# Binding a strand edge and sheet face on a Pseudomonas MFS transporter

This site on an MFS transporter from Pseudomonas poses a mixed chemical problem. A binder has to satisfy the backbone of an exposed strand, cover nonpolar side chains on the adjoining sheet, and accommodate the arginines around them. The effects described here are computational: structures and outcomes alike come from prediction, not from an assay.

Target sequence: LLAGIGLTWRLRLPVTPAADIAPALHWPAPILDDSLDRERGPVMVTLEYDIAPEHGPAFRQAMQAVGAMRRRNGAFSWALLQDSAEPRRWQEFFCDESWLEHLRHHHRVTQGEQRLEAAARQYQTPDVPIAIRHLLGGA

Starting binder: DKEKEFSMEVDGSKYHVLIDNPKYFLETMKMIIAYLIKVKGAKDIKLDKDLDEEEKKILQDFADKLLSQ

Modelled complex:
């Protein structure tokens, strides 16, 4: 189980270590307080997918189930964007109220819900990693 | 009931946008706009005419402010 948790979040950690904690440029970020790091928020997670255009409609439909899953696990918002000029590129966003709530979100994902992610990710182009970033806002 | 679908233009390219949870629509869009401008380097953002005019003005003013930095 603990190894499964680590594997579940591997794409988040090894792909974007520097960008994973990029400051929230549109939020006021006056002074970071160590006692507030866990409660700092909101946290926006961004995921970038590479999907062959013929799979776009199926991917979009599968991602709606993923979005519902993210909301059930604590995200207060979810969005999916596709650039018409680069239709293979999709961006998913979801927001947790704080870093602590984001960690709890990860812990809530069930085995059945991992299947929802897998159903969407089956369309990801092989050997292209899903780029994951975490943006931390200031209150 | 809870989903919004609309389009927006980012540097002249049309994006199809699906957002869940209208209660936090403005906060979510501000975060997405900031990401597009500050992380992805977008220079121009135009919101769909079908969005509520008050919400559109708030978001457009926010984008314009970020772009002026």
């Amino acid at each position: 189980l603990l190894a499964g948790i680590g594997l579940t979040w591997r794409l988040r950690l090894p792909v974007t270590p520097a960008a994973d904690i990029a400051p929230a440029l549109h939020w006021p970020a006056p002074i970071l307080d160590d006692s507030l790091d866990r409660e700092r928020g909101p946290v926006m997670v961004t995921l970038e997918y590479d999907i062959a255009p013929e799979h776009g409609p199926a991917f979009r439909q599968a991602m709606q189930a993923v979005g519902a899953m993210r909301r059930r696990n604590g995200a207060f918002s979810w969005a999916l964007l596709q650039d018409s000029a680069e239709p293979r590129r999709w961006q998913e966003f979801f927001c947790d109220e704080s870093w602590l709530e984001h960690l709890r979100h990860h812990h809530r994902v069930t085995q059945g819900e991992q299947r929802l992610e897998a159903a969407a990710r089956q369309y990801q182009t092989p050997d292209v990693p899903i780029a994951i970033r975490h943006l931390l806002g200031g209150a | 009931d809870k989903e919004k679908e609309f389009s927006m233009e980012v540097d002249g390219s049309k994006y199809h946008v699906l957002i869940d949870n209208p209660k936090y629509f403005l906060e979510t869009m501000k975060m997405i706009i900031a990401y597009l401008i500050k992380v992805k380097g977008a220079k121009d953002i135009k919101l769909d005419k079908d969005l509520d005019e008050e919400e559109k003005k708030i978001l457009q003013d926010f984008a314009d402010k970020l772009l002026s930095q």

The starting binder's second strand and following loop pair with the target backbone at W78, L80, Q82 and S84. Its first helix lies across the sheet, covering target M44, L81, F93 and C95. Each trial edits the best design so far and is judged against it.

## 1. M31I

For M31I, the model expects binding to fall. Binder M31, in the first helix, rests against target P42, M44 and C95. Isoleucine keeps M44 and C95 but loses P42, probably because its branched side chain has less reach. M31 stays.

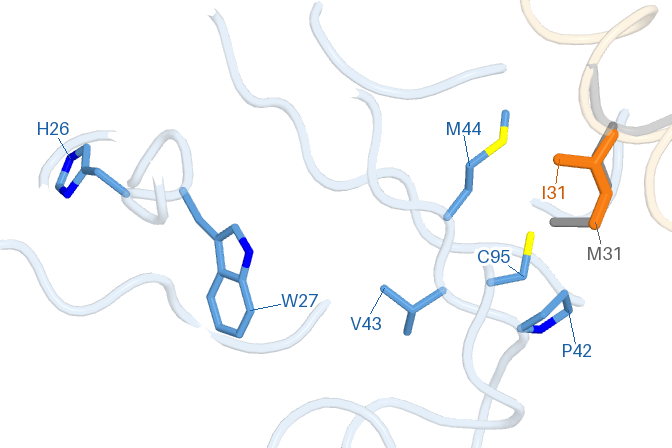
M31I near target P42, M44 and C95, with the old side chain gray, the new one orange and target residues blue. Throughout, dashed lines are the polar contacts of just the one model drawn; the text counts only contacts that most of the models share.

## 2. K40Y

Computed for K40Y: weaker binding to the target. Binder K40, in the first helix, forms a salt bridge with target E48 while lying near the like charges of R89 and R133. Tyrosine only grazes R89. It seems to give up the bridge without offering a useful replacement, and the edit is dropped.

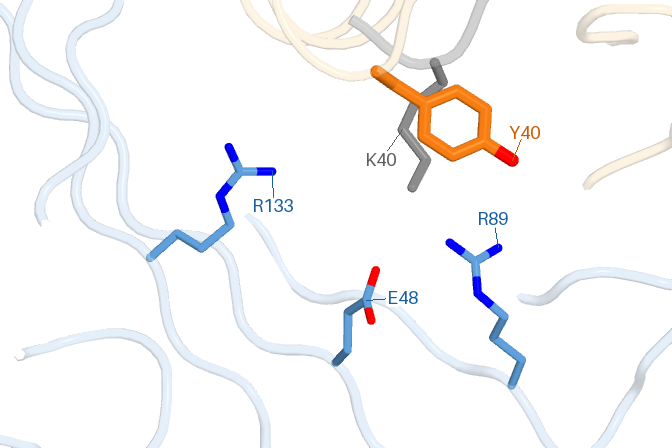
K40Y with target E48, R89 and R133.

## 3. K14H

Per the model, binding after K14H moves neither up nor down. Either residue at this second-strand position hydrogen-bonds to target S84 through its backbone, which may explain why the side chain matters little. K14 stays.

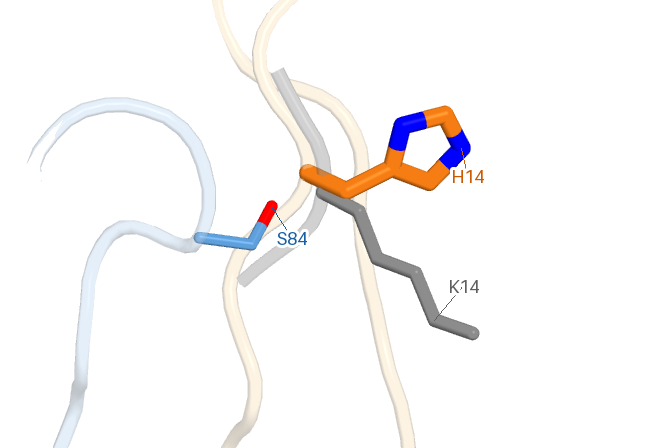
K14H beside target S84.

## 4. H16N

For H16N, the model expects binding to rise. Binder H16, in the second strand, pairs with the backbone of target Q82. Asparagine preserves that pairing and adds hydrogen bonds to Q82 and S84, although binder D20 loses its packing against target R71. The compact amide plausibly fits these polar neighbors better than the ring. H16N is carried forward.

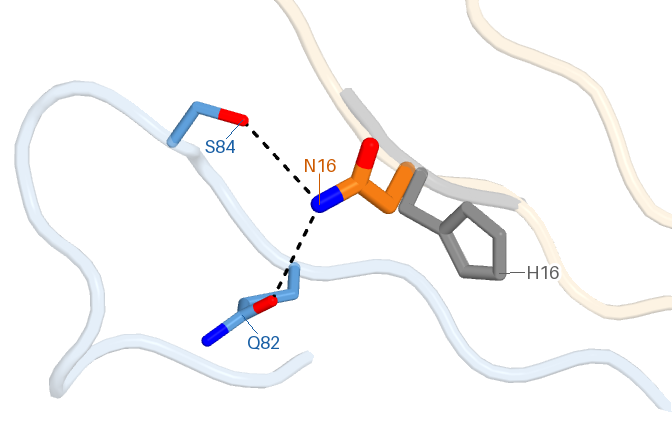
H16N with target Q82 and S84.

## 5. M8L, L36F and F62H

Computed for M8L, L36F and F62H together: tighter binding. In the first helix, binder L36 only brushes target Q91, whereas F36 settles against L81. First-strand position 8 loses a marginal touch on L81, and second-helix position 62 has no lasting target contact in either form.

Elsewhere, binder A34 meets target W27, while binder Y15 and Y35 lose hydrogen bonds to target D83 and R133, respectively. Nonpolar coverage by F36 is a plausible contributor, but no edit is tested alone. All three are carried forward.

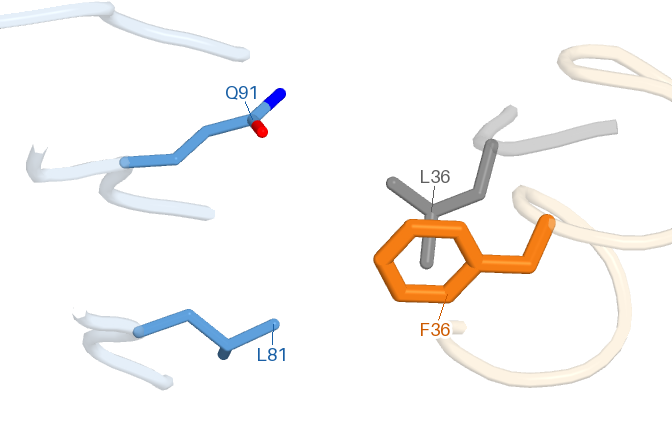
L36F with target L81 and Q91.

## 6. D20W

Per the model, binding after D20W moves downward. Binder D20, in the loop after the second strand, contacts target W78 and forms a salt bridge with R71. Tryptophan lies against A68, R71 and W78 and pairs with the W78 backbone, while binder D1 takes up a bridge to R71. Binder N16 also loses a hydrogen bond to target Q82. The extra surface apparently does not repay that loss and the removal of the local charge. D20 stays.

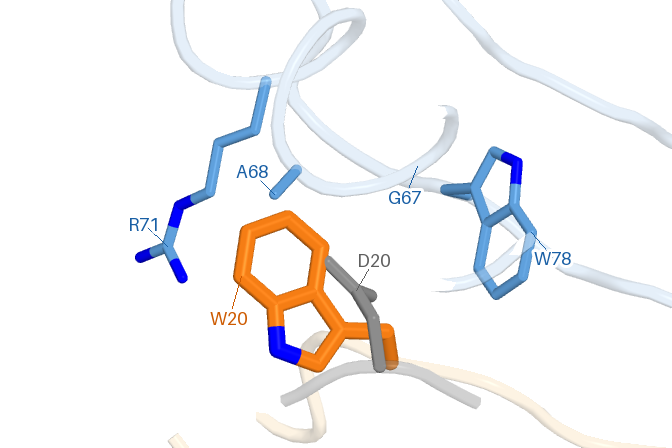
D20W among target G67, A68, R71 and W78.

## 7. K38H

For K38H, the model expects binding to hold. Binder K38, in the first helix, leans on target P28, and histidine finds no consistent partner. That contact therefore seems to contribute little. K38 stays.

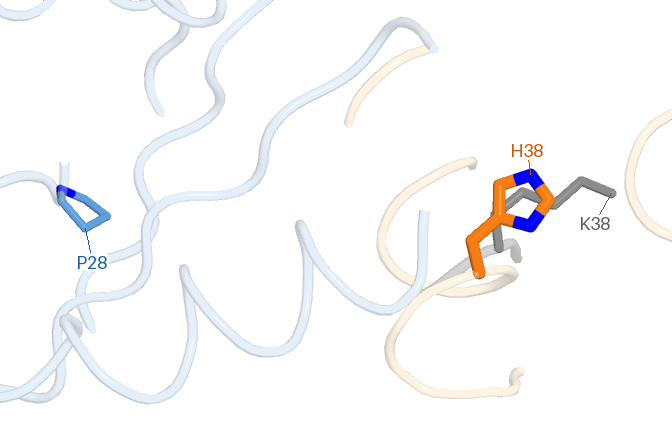
K38H beside target P28.

## 8. K40E

Computed for K40E: tighter binding to the target. In the best design so far, binder K40 no longer bridges to target E48 but still lies near the positive R133. Glutamate makes only glancing contact with R133, so relief of repulsion is a likelier explanation than a new salt bridge. Binder I32 also shifts from target L81 to A79. K40E is carried forward.

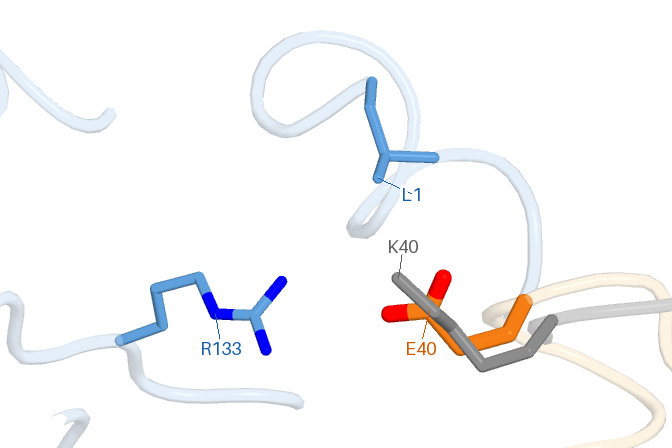
K40E with target L1 and R133.

## 9. E27A

After E27A, predicted binding moves downward. Binder E27, in the first helix, skims target F76, and alanine loses even that. Binder L18 stops packing against target L80, binder I32 moves from target A79 back to L81, and binder E3 gains a hydrogen bond to target Q64. The faint contact at position 27 does not itself explain the result. E27 stays.

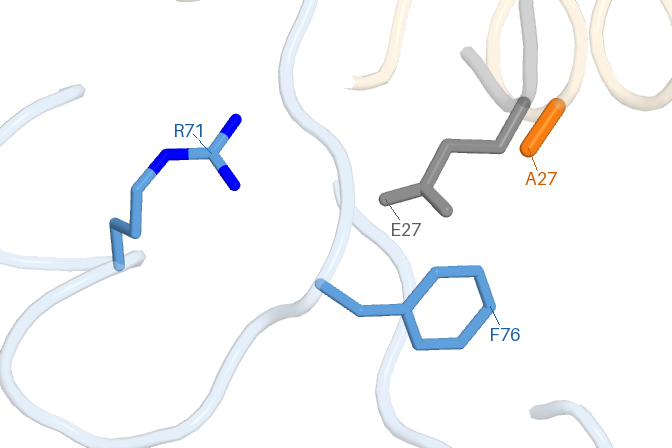
E27A with target R71 and F76.

## 10. I19E, Y24D and Y35F

For I19E, Y24D and Y35F, the model expects binding to fall sharply. Binder I19, in the second strand, lightly touches target W78 and A79, while loop residue Y24 rests on target R71. Both new acids form salt bridges with R71. In the first helix, F35 keeps the tyrosine's contacts with target M44, T46, F93 and L135 and adds R133.

Crowding acids around binder D20 may cost more in repulsion and lost hydration than the bridges return, though the edits cannot be separated. None is kept.

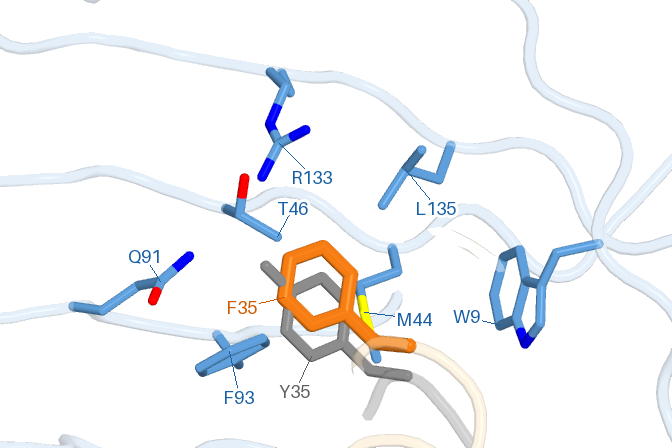
Y35F with target M44, T46, F93, R133 and L135.

## 11. L18A

Computed for L18A: weaker binding. From the second strand, binder L18 nestles among target R60, Q64, W78 and L80. Alanine retains the backbone hydrogen bond to L80 but none of the packing, which suggests that strand pairing here needs support from a sizable nonpolar side chain. L18 stays.

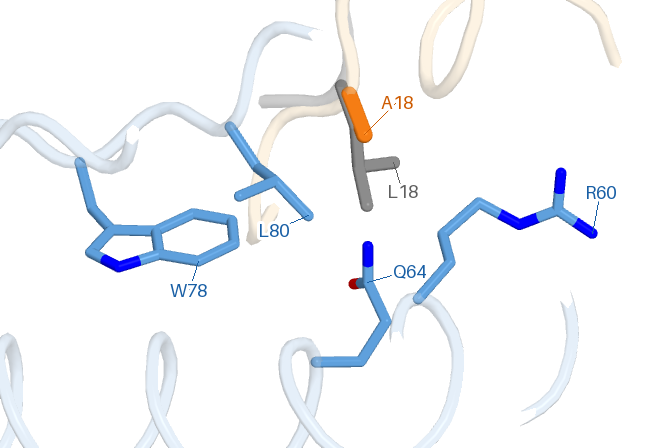
L18A among target R60, Q64, W78 and L80.

## 12. N16L, L18I and E40K

Per the model, binding after N16L, L18I and E40K moves downward. Binder L16 keeps backbone pairing with target Q82 but cannot make the amide's hydrogen bond. Binder I18 holds target R60 and L80 while losing Q64 and W78. Binder position 40 turns positive again, trading a faint contact with target R133 for one with E48. Any of these could contribute, and new polar contacts from binder E3 to target R60 and Q64 do not compensate. The edits are dropped.

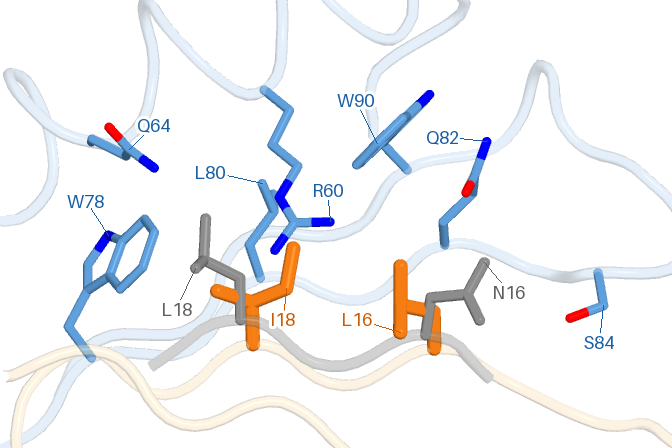
L18I and N16L with target R60, Q64, W78, L80 and Q82.

## 13. D20T, V39A and E40V

For D20T, V39A and E40V, the model expects a large fall in binding. Binder T20 stays against target W78 but replaces the R71 salt bridge with a backbone hydrogen bond. In the first helix, A39 loses valine's contact with target W9 and scarcely reaches L135, while V40 leaves R133. The binder shifts as a whole, and its L18 loses packing against target R60 and L80. The damage appears distributed, with no single edit shown to cause it. None is kept.

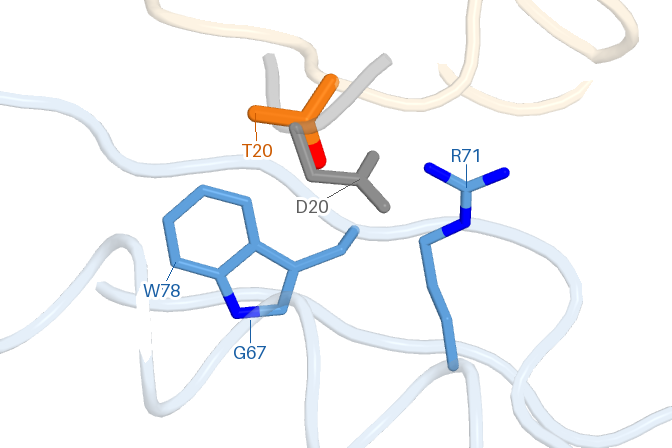
D20T with target G67, R71 and W78.

## 14. D20W, E27I and T28Q

Computed for D20W, E27I and T28Q: weaker binding. Binder W20 again contacts target R71 and W78 without a salt bridge. In the first helix, I27 sits more firmly on target F76. Binder T28 contacts only target S77, whereas Q28 hydrogen-bonds to S77 and the backbones of W78 and F93, and reaches C95.

Meanwhile, binder N16 loses a hydrogen bond to target Q82, and binder L18 loses packing against target R60 and L80. The local gains may come at the strand's expense. The edits are dropped.

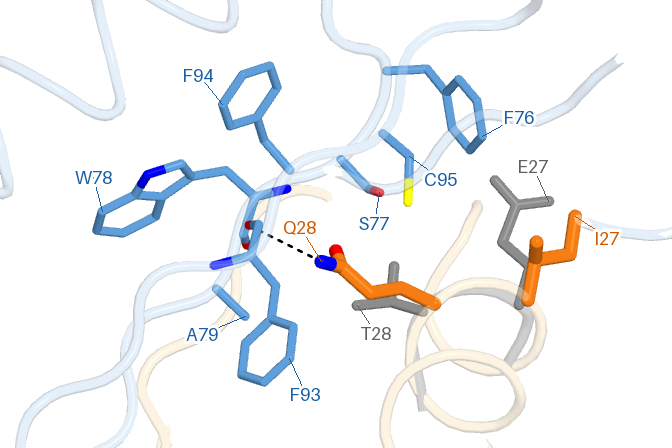
T28Q and E27I near target F76, S77, W78, F93 and C95, with the old binder laid onto the new pose.

## 15. Y15F, L18P and D20H

After Y15F, L18P and D20H, predicted binding moves steeply downward. In the second strand, binder F15 keeps target L81 but loses D83. Binder P18 gives up leucine's packing and its pairing with target L80, bonding to S77 instead. Binder H20 trades the salt bridge for a hydrogen bond to target R71 and pairs with F76.

The binder repositions, and its K14 lets go of target S84. Proline lacks a backbone NH and is a likely disruptor of the strand, although it is not tested alone. None is kept.

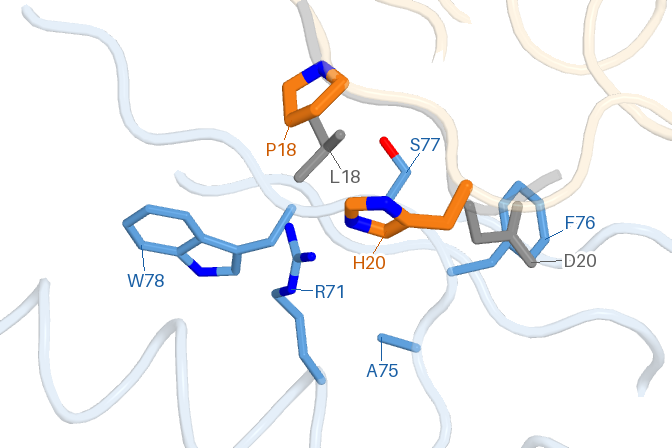
L18P and D20H near target R71, F76, S77 and W78, with the old binder superimposed on the new pose.

## 16. E3N

For E3N, the model expects binding to hold. Binder E3, in the loop before the first strand, touches target Q64, while asparagine makes no persistent contact. This peripheral interaction appears dispensable. E3 stays.

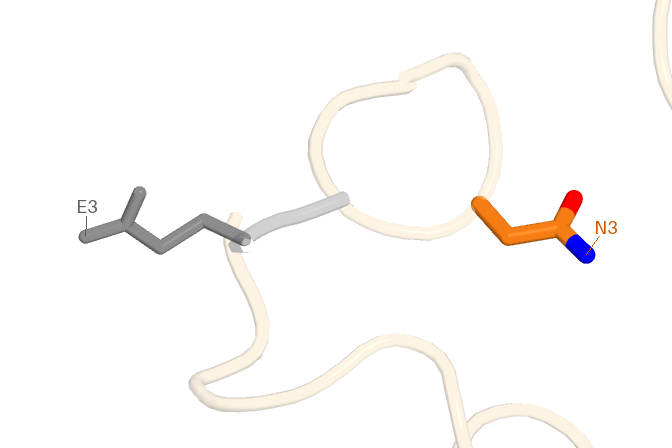
E3N, with the old binder laid onto the new pose and no target residue near enough to draw.

## 17. E5W

Computed for E5W: weaker binding. Binder E5, in the first strand, lies against target R60 and forms a salt bridge with it. Tryptophan contacts R60 and W90 but carries no charge, and binder L18 loses its own contact with R60. Those losses seem to outweigh new contacts from the second strand to target A79 and S84. E5 stays.

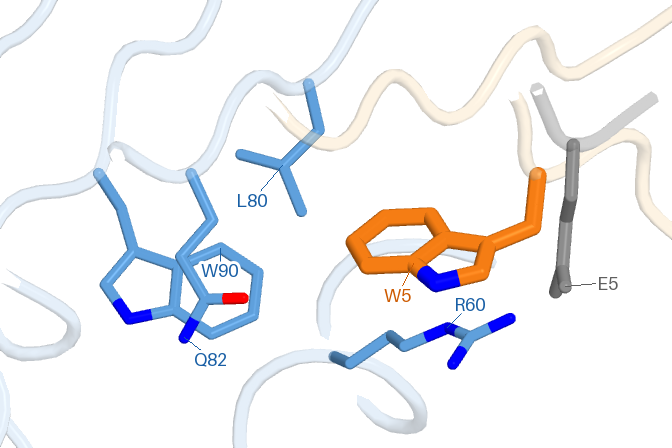
E5W with target R60, L80, Q82 and W90.

## 18. V17M, D20N and E40L

Per the model, binding after V17M, D20N and E40L moves far downward. Binder M17, in the second strand, contacts target L81 as valine does, and binder L40 remains at the fringe of target R133. Binder N20 hydrogen-bonds with target G67 and R71 but forms no salt bridge.

The binder loop gains contacts with target F76, while binder N16 loses a bond to target Q82 and binder L18 loses packing against target R60 and L80. Removing two acids near arginines and loosening the strand may both matter. The edits are dropped.

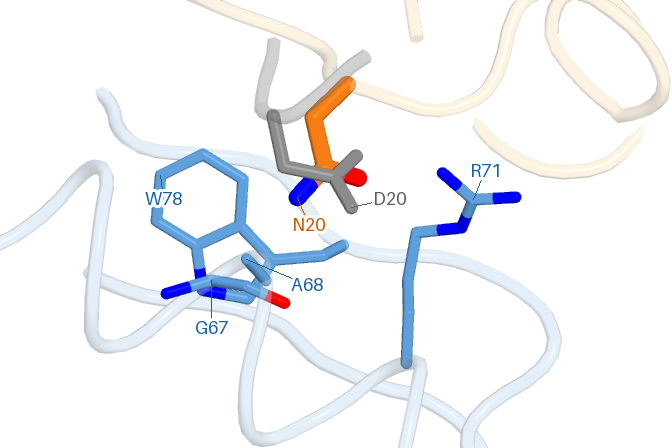
D20N among target G67, A68, R71 and W78.

## 19. Y15F, D20P and T28D

For Y15F, D20P and T28D, the model expects binding to hold. Binder F15 preserves the contacts with target L81 and D83. Binder P20 stays on target W78 and loses the R71 salt bridge, but binder D28 now supplies one, along with hydrogen bonds to target S77 and the W78 backbone. Target W78 also gains contact with binder M31 and loses binder L18. Relocating the acid may compensate for its removal from the loop. The best design so far is unchanged.

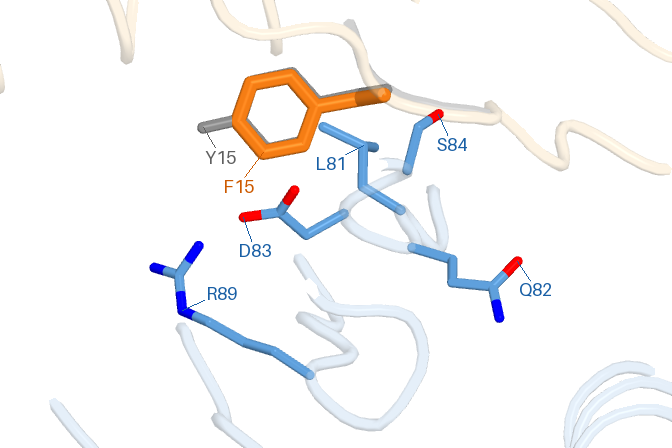
Y15F with target L81, Q82, D83, S84 and R89.

## The resulting design

The overall best comes from trial 8 and carries M8L, H16N, L36F, K40E and F62H. It is predicted to bind far better than the starting binder, with a confidently modelled interface.

Final binder: DKEKEFSLEVDGSKYNVLIDNPKYFLETMKMIIAYFIKVEGAKDIKLDKDLDEEEKKILQDHADKLLSQ

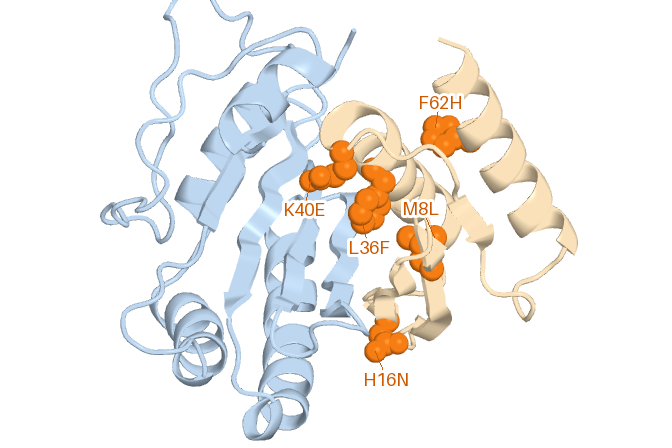
The whole final complex, with the target pale blue, the binder pale orange and side chains that differ from the start as orange spheres.

## What this target wants from a binder

The predictions favor an intact binder strand paired with target L80, Q82 and S84. Along it, they prefer a small polar amide at position 16 and leucine at 18, which reaches target R60, Q64, W78 and L80. Position 14 works through its backbone and tolerates histidine.

Across the sheet, the favored design presents nonpolar and aromatic side chains at binder M31, I32, Y35 and F36. Methionine is preferred to isoleucine at 31, while support for F36 comes only from a combined edit.

Around this core, the predictions favor acids near the target's arginines: binder E5 by R60, E40 near R133, and an acid for R71, supplied by D20 or possibly position 28. They argue against shrinking L18 or exchanging E5 or D20 for tryptophan. Less directly, they also discourage proline within the paired strand and crowding acids around R71. Added contacts are a poor guide when they come with a loss of the strand's existing packing.